Side-chain replacements in a nanobody against an excisionase

The target is an excisionase from Actinomycetota.

Target sequence: MADRFSNKLLTVSEVADILRVSNMTVYRLIKAGQIPAIRVGKNYRIKEIDVNDYLSQGFQRKEEE

Starting nanobody, numbered sequentially along the chain: QVQLQESGGGLVQPGGSLRLSCAASGFTVSSYYMSWVRQAPGEGREWVSSIIGRRGYIYYADSVKGRFTIARDNVKNTLYLLMDSLKSDDTAVYYCARYDVNLQPISWGQGTQVTVSS

Here is the predicted structure of the unmutated complex.
């Protein structure tokens, strides 16, 4: 169920699939500080809860205008 | 000519149910983030629910969680909002909205009125 947050760690490619963007776009979001990520060597791992927070905040923030 | 057309609104008693539909044309609903947003009289717009991605990841506002269900029919290119256990606070115009991947609303329907009253 997509309505439950988890501690699952995702790869950049998995986040890109969720968001329907390129891997490059995910890297840009991480570098811009919009999605937290954990570095493991040269690779990133992203908590599923942090992806969910990014989306929820984005939807809520735009609708207050 | 992107168009979003909502339907299915109406007058319903508290505790009742409604299904809203949003027929989309000019784009594919599965290619965008799709949302329901509502506006009560004299209020700002309030985000209700979104469905995103090819696999259909779903998000709800706390105020509707457990009562509303968003769904997407890719064959009919249509978005749905199934509303159960309706309360007077749910009275609003409900809009279907298309968002881009930057979480910007880029298309809106004209809205459908939902009125919950005894």
């Amino acid at each position: 169920m997509a309505d439950r947050f988890s501690n699952k760690l995702l790869t950049v490619s998995e986040v890109a699939d969720i968001l329907r963007v390129s891997n490059m776009t995910v890297y840009r979001l991480i570098k811009a500080g919009q999605i937290p990520a954990i570095r493991v060597g040269k690779n990133y791992r992203i908590k599923e809860i942090d992806v969910n927070d990014y989306l929820s905040q984005g939807f809520q923030r735009k609708e207050e205008e | 000519q992107v168009q979003l057309q909502e339907s299915g609104g109406g007058l319903v008693q508290p505790g009742g149910s409604l299904r809203l539909s949003c027929a989309a044309s000019g784009f594919t609903v599965s290619s965008y983030y799709m949302s329901w947003v509502r506006q009560a009289p004299g209020e700002g717009r309030e985000w209700v629910s979104s469905i995103i991605g090819r696999r259909g990841y779903i998000y709800y506002a706390d105020s509707v969680k457990g009562r509303f269900t968003i769904a997407r029919d890719n064959v009919k290119n249509t978005l749905y909002l199934l509303m159960d256990s309706l309360k007077s606070d749910d009275t609003a115009v409900y809009y279907c909205a298309r968002y881009d991947v930057n979480l910007q609303p880029i298309s809106w329907g004209q809205g459908t009125q939902v009125t919950v009253s005894s």

Nothing here is measured; every structure and every outcome is a computed prediction.

The first trial combines S31M in the binder's CDR1 loop with R54A and Y57D in CDR2, and the variant ranks worse than the starting design, which serves as the baseline. CDR1 gains a hydrophobic side chain, while CDR2 loses a positive charge and trades an aromatic ring for an acid. Neither design has a reliable placement on the target, so contacts cannot explain the difference.

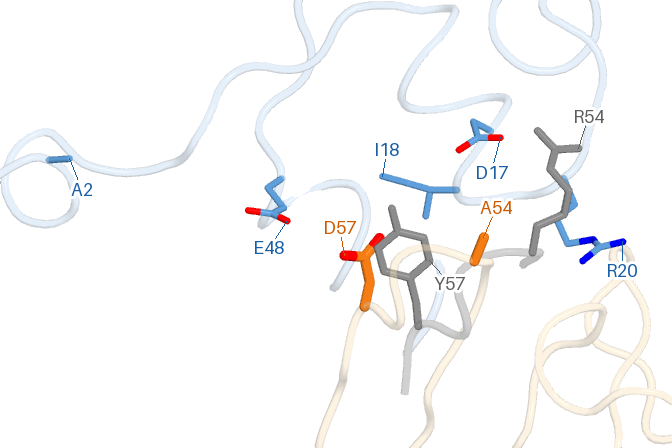
Y57D and R54A with target D17, I18, R20 and E48; in close-ups, old side chains are gray, new ones orange and target residues blue. Only one of the repeated predictions is pictured each time, with dashes for its possible hydrogen bonds; the text follows the consensus of the predictions, so the two can differ.

Trial 2 makes S30A and Y33L, both in CDR1, and the pair is predicted to be damaging. Each replacement removes a hydroxyl, and position 33 also exchanges a flat ring for a branched chain. The binder's position stays uncertain, and the baseline is unchanged.

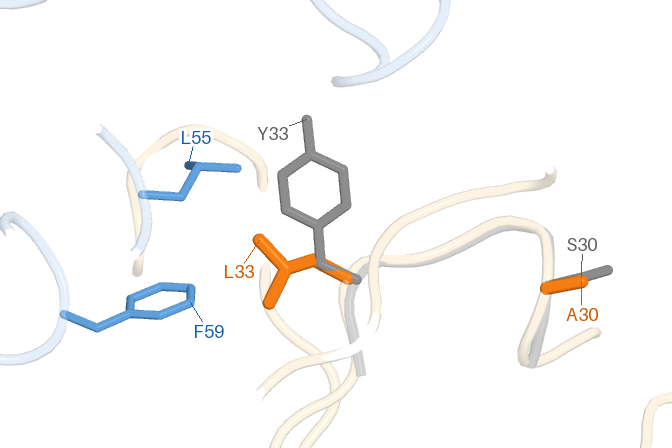
Y33L and S30A with target L55 and F59, the old binder overlaid on the new pose.

With S30R in CDR1 and R55Y and Y57Q in CDR2, the modelled interaction gets weaker. In effect, this trial moves a positive charge between loops and shifts a tyrosine along CDR2. No dependable interface emerges, and the replacements are dropped.

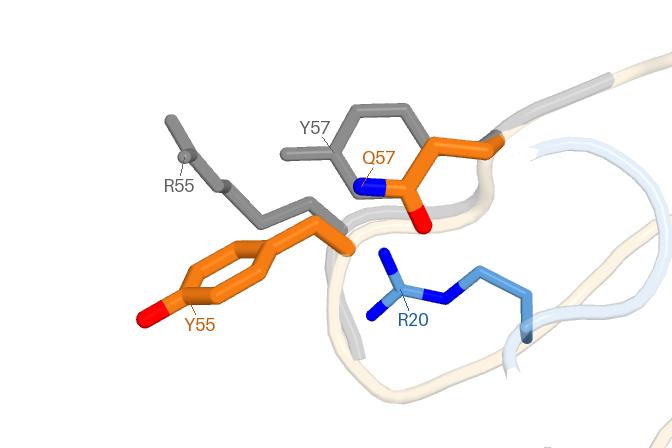
Y57Q and R55Y with target R20, the old binder overlaid on the new pose.

Trial 4 pairs S31R in CDR1 with Y99N in CDR3 and is expected to reduce affinity. A small polar residue becomes long and cationic, and an aromatic one becomes a short amide. Without a credible model of the complex, the cause remains open.

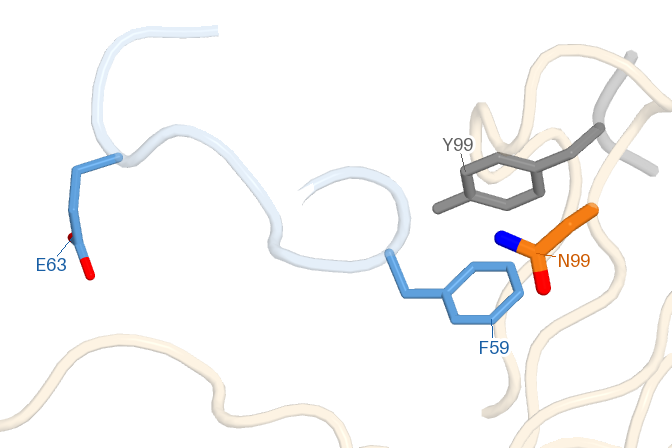
Y99N with target F59 and E63.

Trial 5 introduces R54S in CDR2 with Y99F and I106E in CDR3, and it ranks worse than the baseline. Position 99 keeps its ring but loses its hydroxyl, and the other replacements make the binder more negative. The variant still finds no definite site.

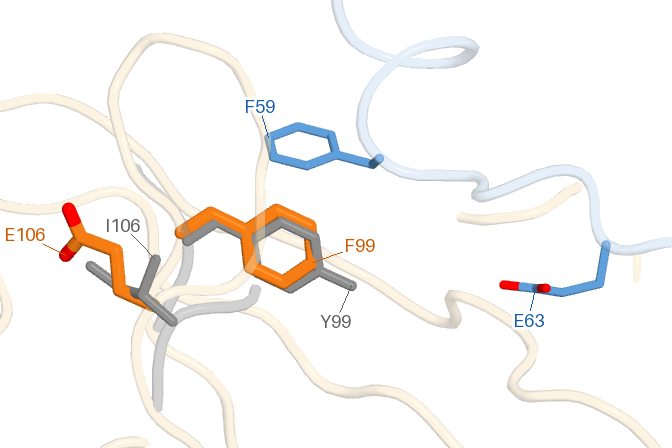
Y99F and I106E with target F59 and E63.

Y57N in CDR2 and P105Y in CDR3, the replacements of trial 6, are predicted to diminish binding. Asparagine offers less surface than tyrosine, and removing a proline can loosen a loop, but the docking is too uncertain to support either explanation.

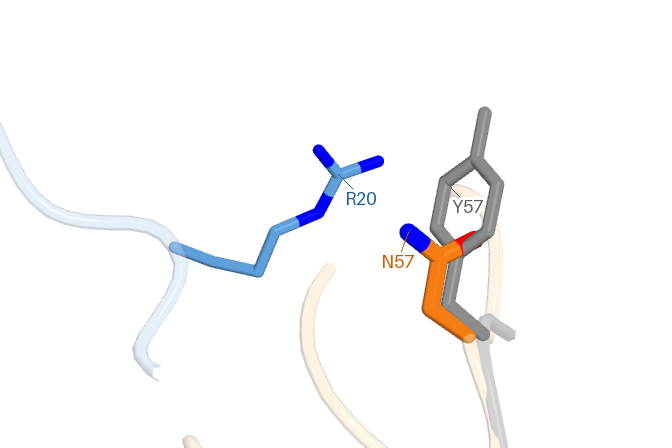
Y57N with target R20, the old binder overlaid on the new pose.

In trial 7, S30Y and Y57L together weaken the modelled interaction. CDR1 gains a ring as CDR2 loses one, and the binder again has no settled orientation. Aspartate, glutamine, asparagine and leucine at position 57 have all appeared in poorer variants. This suggests that tyrosine is useful there, although other replacements accompany each of them.

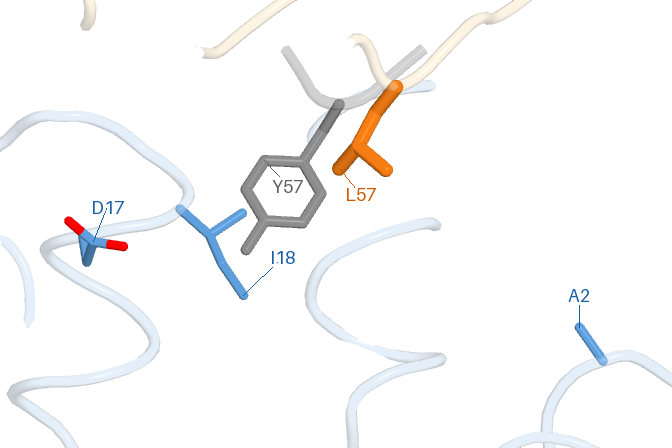
Y57L with target A2, D17 and I18.

Trial 8 alters CDR1 with S31T and Y33M, a combination predicted to be damaging. Threonine adds a methyl group, and methionine puts a flexible chain in place of a rigid ring. There are no trustworthy contacts to interpret, and the starting design remains the baseline.

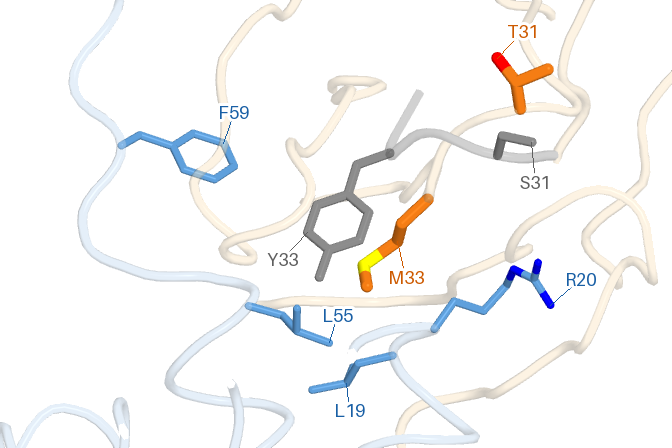
Y33M and S31T with target L19, R20, L55 and F59.

Trial 9 makes the single CDR3 replacement L103F, which is predicted to boost binding. The nanobody now takes up a defined position, with its F103 lying against Y54, L55, G58 and F59 on a target helix. Glycine has no side chain, so G58 probably leaves a hollow among its bulky neighbors. A broad, flat phenyl ring may cover that hollow and meet the adjacent aromatic rings better than leucine can. L103F is carried forward in the new baseline.

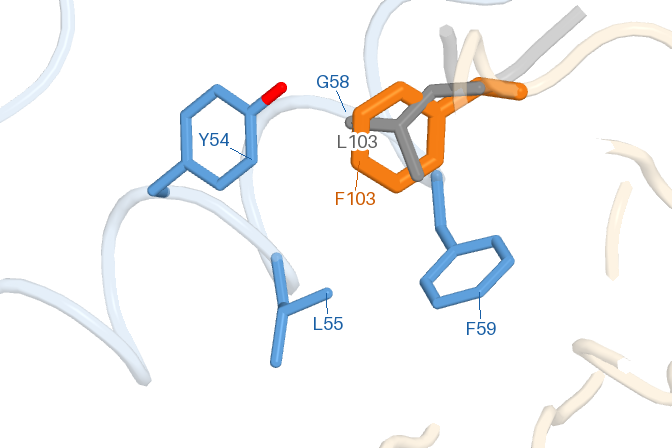
L103F with target Y54, L55, G58 and F59.

Trial 10 makes Y99G, also in CDR3, and the modelled interaction gets much weaker. In the baseline, binder Y99 rests against target F59 and K62 and forms a hydrogen bond to K62. With glycine, the complex is no longer well defined. The loss of the ring's packing and the hydrogen bond is a likely cause, and added backbone freedom at the base of the loop may contribute. Y99 stays.

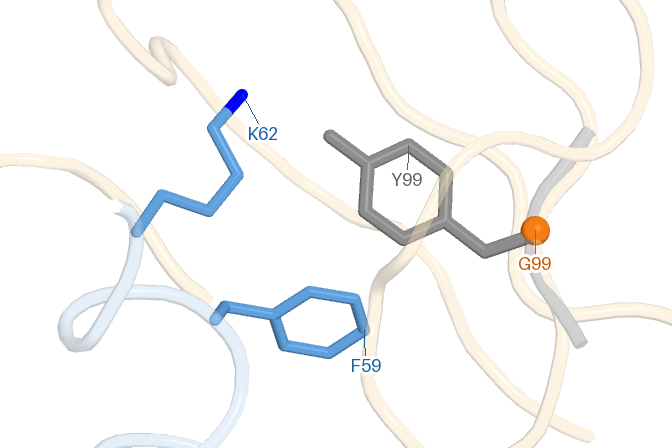
Y99G with target F59 and K62, the variant overlaid on the earlier design's pose.

Y33I, tested alone in trial 11, ranks far worse than the baseline. This CDR1 tyrosine packs against target L19, L55 and F59 while hydrogen bonding to the backbone of L19. Isoleucine is hydrophobic too, but its shorter side chain cannot form a hydrogen bond, and the variant has no reliable placement. Hydrophobicity alone appears insufficient here, which agrees with the earlier leucine and methionine variants.

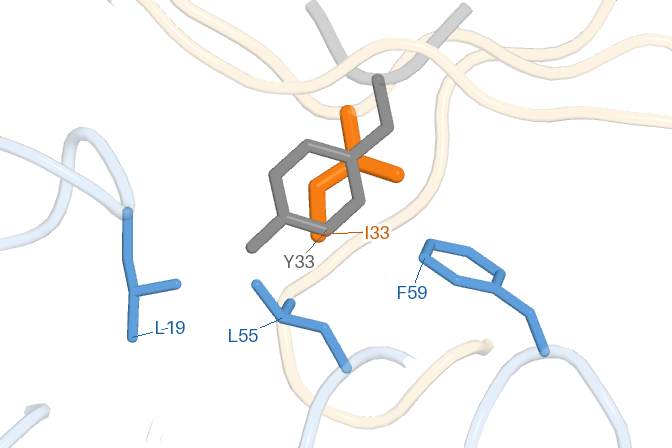
Y33I with target L19, L55 and F59.

Trial 12 combines S31D, Y33I and R54D and is expected to reduce affinity greatly. In the baseline, binder S31 only grazes target R20, and binder R54 holds its positive charge near that same arginine. Acids at these positions might seem complementary, yet the defined interface disappears. Since Y33I has that effect alone, the trial shows only that the aspartates do not compensate for it. None of the replacements is kept.

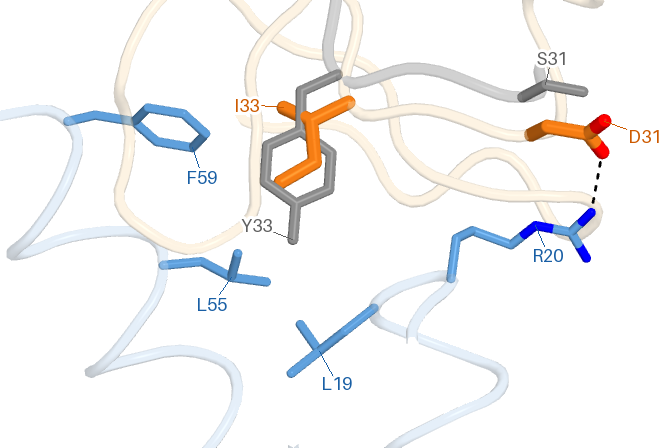
Y33I and S31D with target L19, R20, L55 and F59.

In trial 13, S30Q in CDR1 and N102W in CDR3 are predicted to be advantageous. Position 30 makes only glancing contact with target R20, whether it holds serine or glutamine. Binder N102 has no consistent partner, whereas the larger W102 reaches target T25. Extra packing by the indole ring is a plausible source of the gain, although the replacements are not tested separately. Both join the baseline.

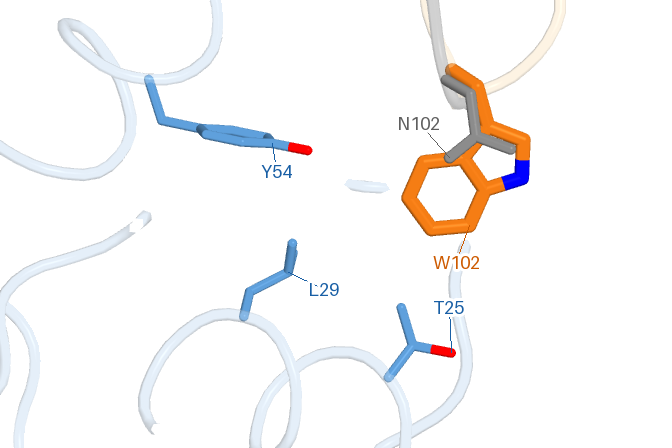
N102W with target T25, L29 and Y54.

Trial 14 brings together I52L and G56D in CDR2 and V101P in CDR3, and the modelled interaction gets stronger. Binder L52 lies against target L55 and F59, as isoleucine does in the baseline, and position 56 has no lasting contact before or after. Binder V101 touches target R20 and V21, while P101 keeps only V21.

Elsewhere, binder R55 gains a salt bridge to target E48, and binder R54 is no longer close to the like charge of target R20. Introducing proline and removing glycine both restrict the backbone, so the loops may be settling into a shape with better charge pairing. The benefit cannot be assigned to any one replacement, and all three are carried forward.

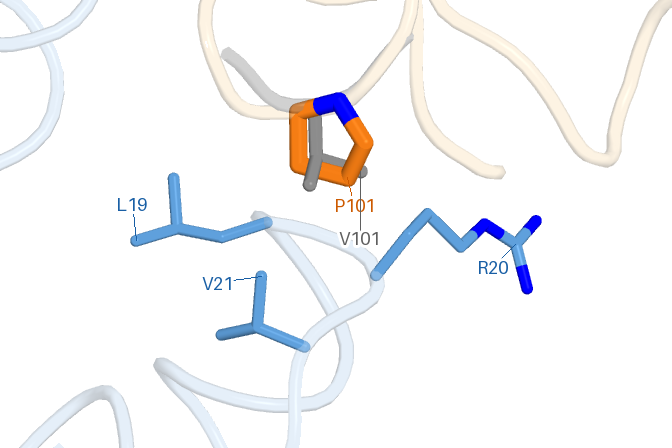
V101P with target L19, R20 and V21.

Trial 15 makes F103H in CDR3, which is predicted to diminish binding sharply. The baseline's phenyl ring covers target Y54, L55, G58 and F59, but with histidine the binder cannot be placed with confidence. Histidine is also flat and aromatic, though smaller and much more polar. Taken with the original leucine, it suggests that this patch favors a side chain that is both aromatic and nonpolar. F103 is retained.

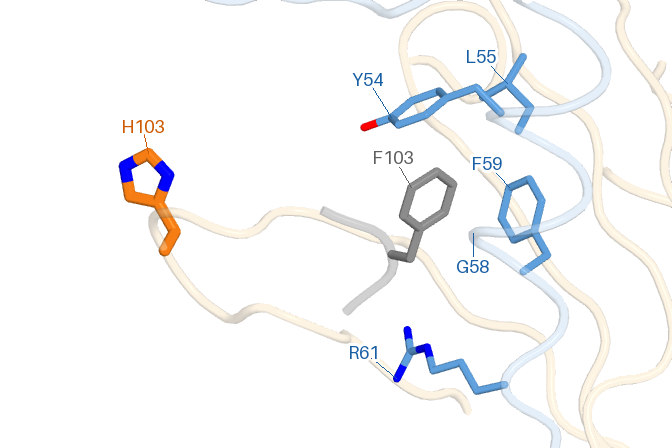
F103H with target Y54, L55, G58, F59 and R61, the variant overlaid on the earlier design's pose.

With L52I, P101V and F103G, trial 16 ranks far worse and is set aside. The baseline's packing at these positions, against target V21 and the helix bearing L55 and F59, gives way to an uncertain arrangement. L52I and P101V restore residues present in trial 13, where the complex is defined. The likeliest cause is therefore F103G, which removes the ring altogether, although the reversions may add to the loss.

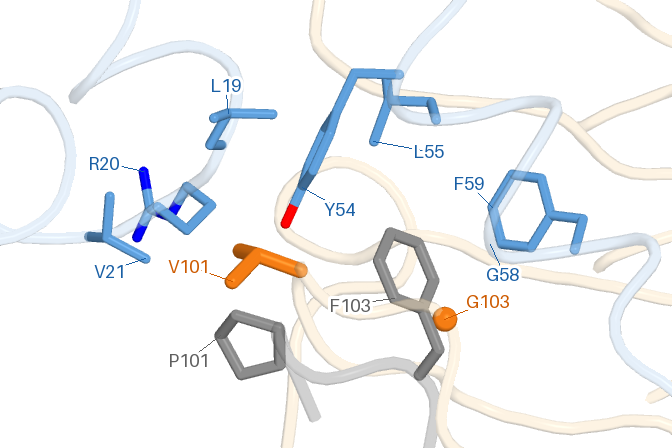
F103G and P101V with target R20, V21, Y54, L55, G58 and F59.

Trial 17 places Y33H in CDR1 and is predicted to be severely damaging. Histidine still touches target F59, but it loses tyrosine's packing against target L19 and L55 and the hydrogen bond to the L19 backbone. Binder R54 also comes close to target R20 again. Although histidine can form hydrogen bonds, it is probably too short to span this site as tyrosine does. The baseline stands.

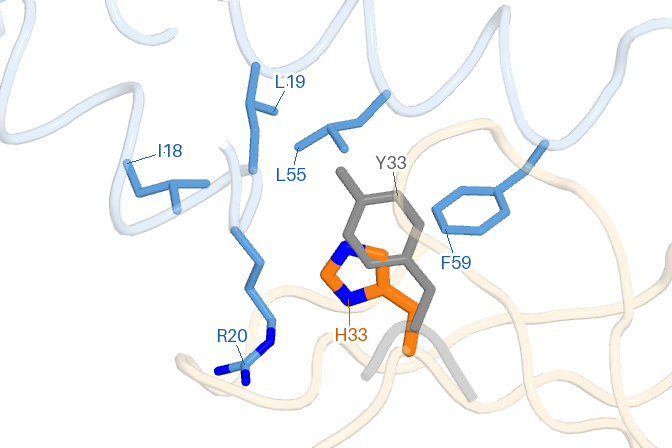
Y33H with target I18, L19, R20, L55 and F59.

The best design overall is that of trial 14, carrying S30Q, I52L, G56D, V101P, N102W and L103F. It ranks far better than the starting nanobody, and its interface is predicted with moderate confidence.

Final sequence: QVQLQESGGGLVQPGGSLRLSCAASGFTVQSYYMSWVRQAPGEGREWVSSILGRRDYIYYADSVKGRFTIARDNVKNTLYLLMDSLKSDDTAVYYCARYDPWFQPISWGQGTQVTVSS

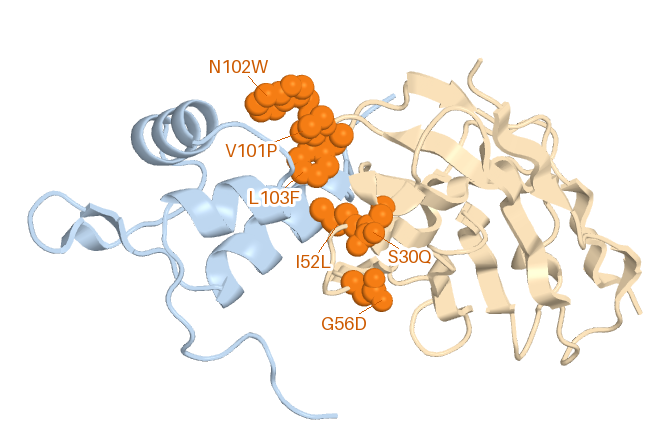
The whole final complex, with the target pale blue, the binder pale orange and side chains that differ from the start as orange spheres.

The predictions favor a binder that surrounds target L55 and F59 with aromatic and hydrophobic side chains. The clearest requirements are at binder positions 103, 33 and 99. Phenylalanine at 103 supplies a nonpolar ring over target G58 and its neighbors. Tyrosine at 33 combines packing with a hydrogen bond to the backbone of target L19, and tyrosine at 99 sets another ring against target F59. Binder L52, S50 and framework W47 also meet F59, while P101 rests on target V21.

Around this core, the model favors side chains with polar partners. Binder Y57 packs against target F5, I18 and E48 and hydrogen bonds to E48, and binder Y59 lies along the target helix with a hydrogen bond to N52. Binder R55 pairs with target E48, though it also sits near the positive charges of target R4 and K8. These roles are less certain because no single replacement tests them. The same holds for binder W102, whose contact with target T25 is not evident in the final interface.

The replacements to avoid, according to the predictions, are those that shrink or remove the central rings: glycine at 99 or 103, an aliphatic chain at 33 or 103, and histidine as a stand-in for either Y33 or F103.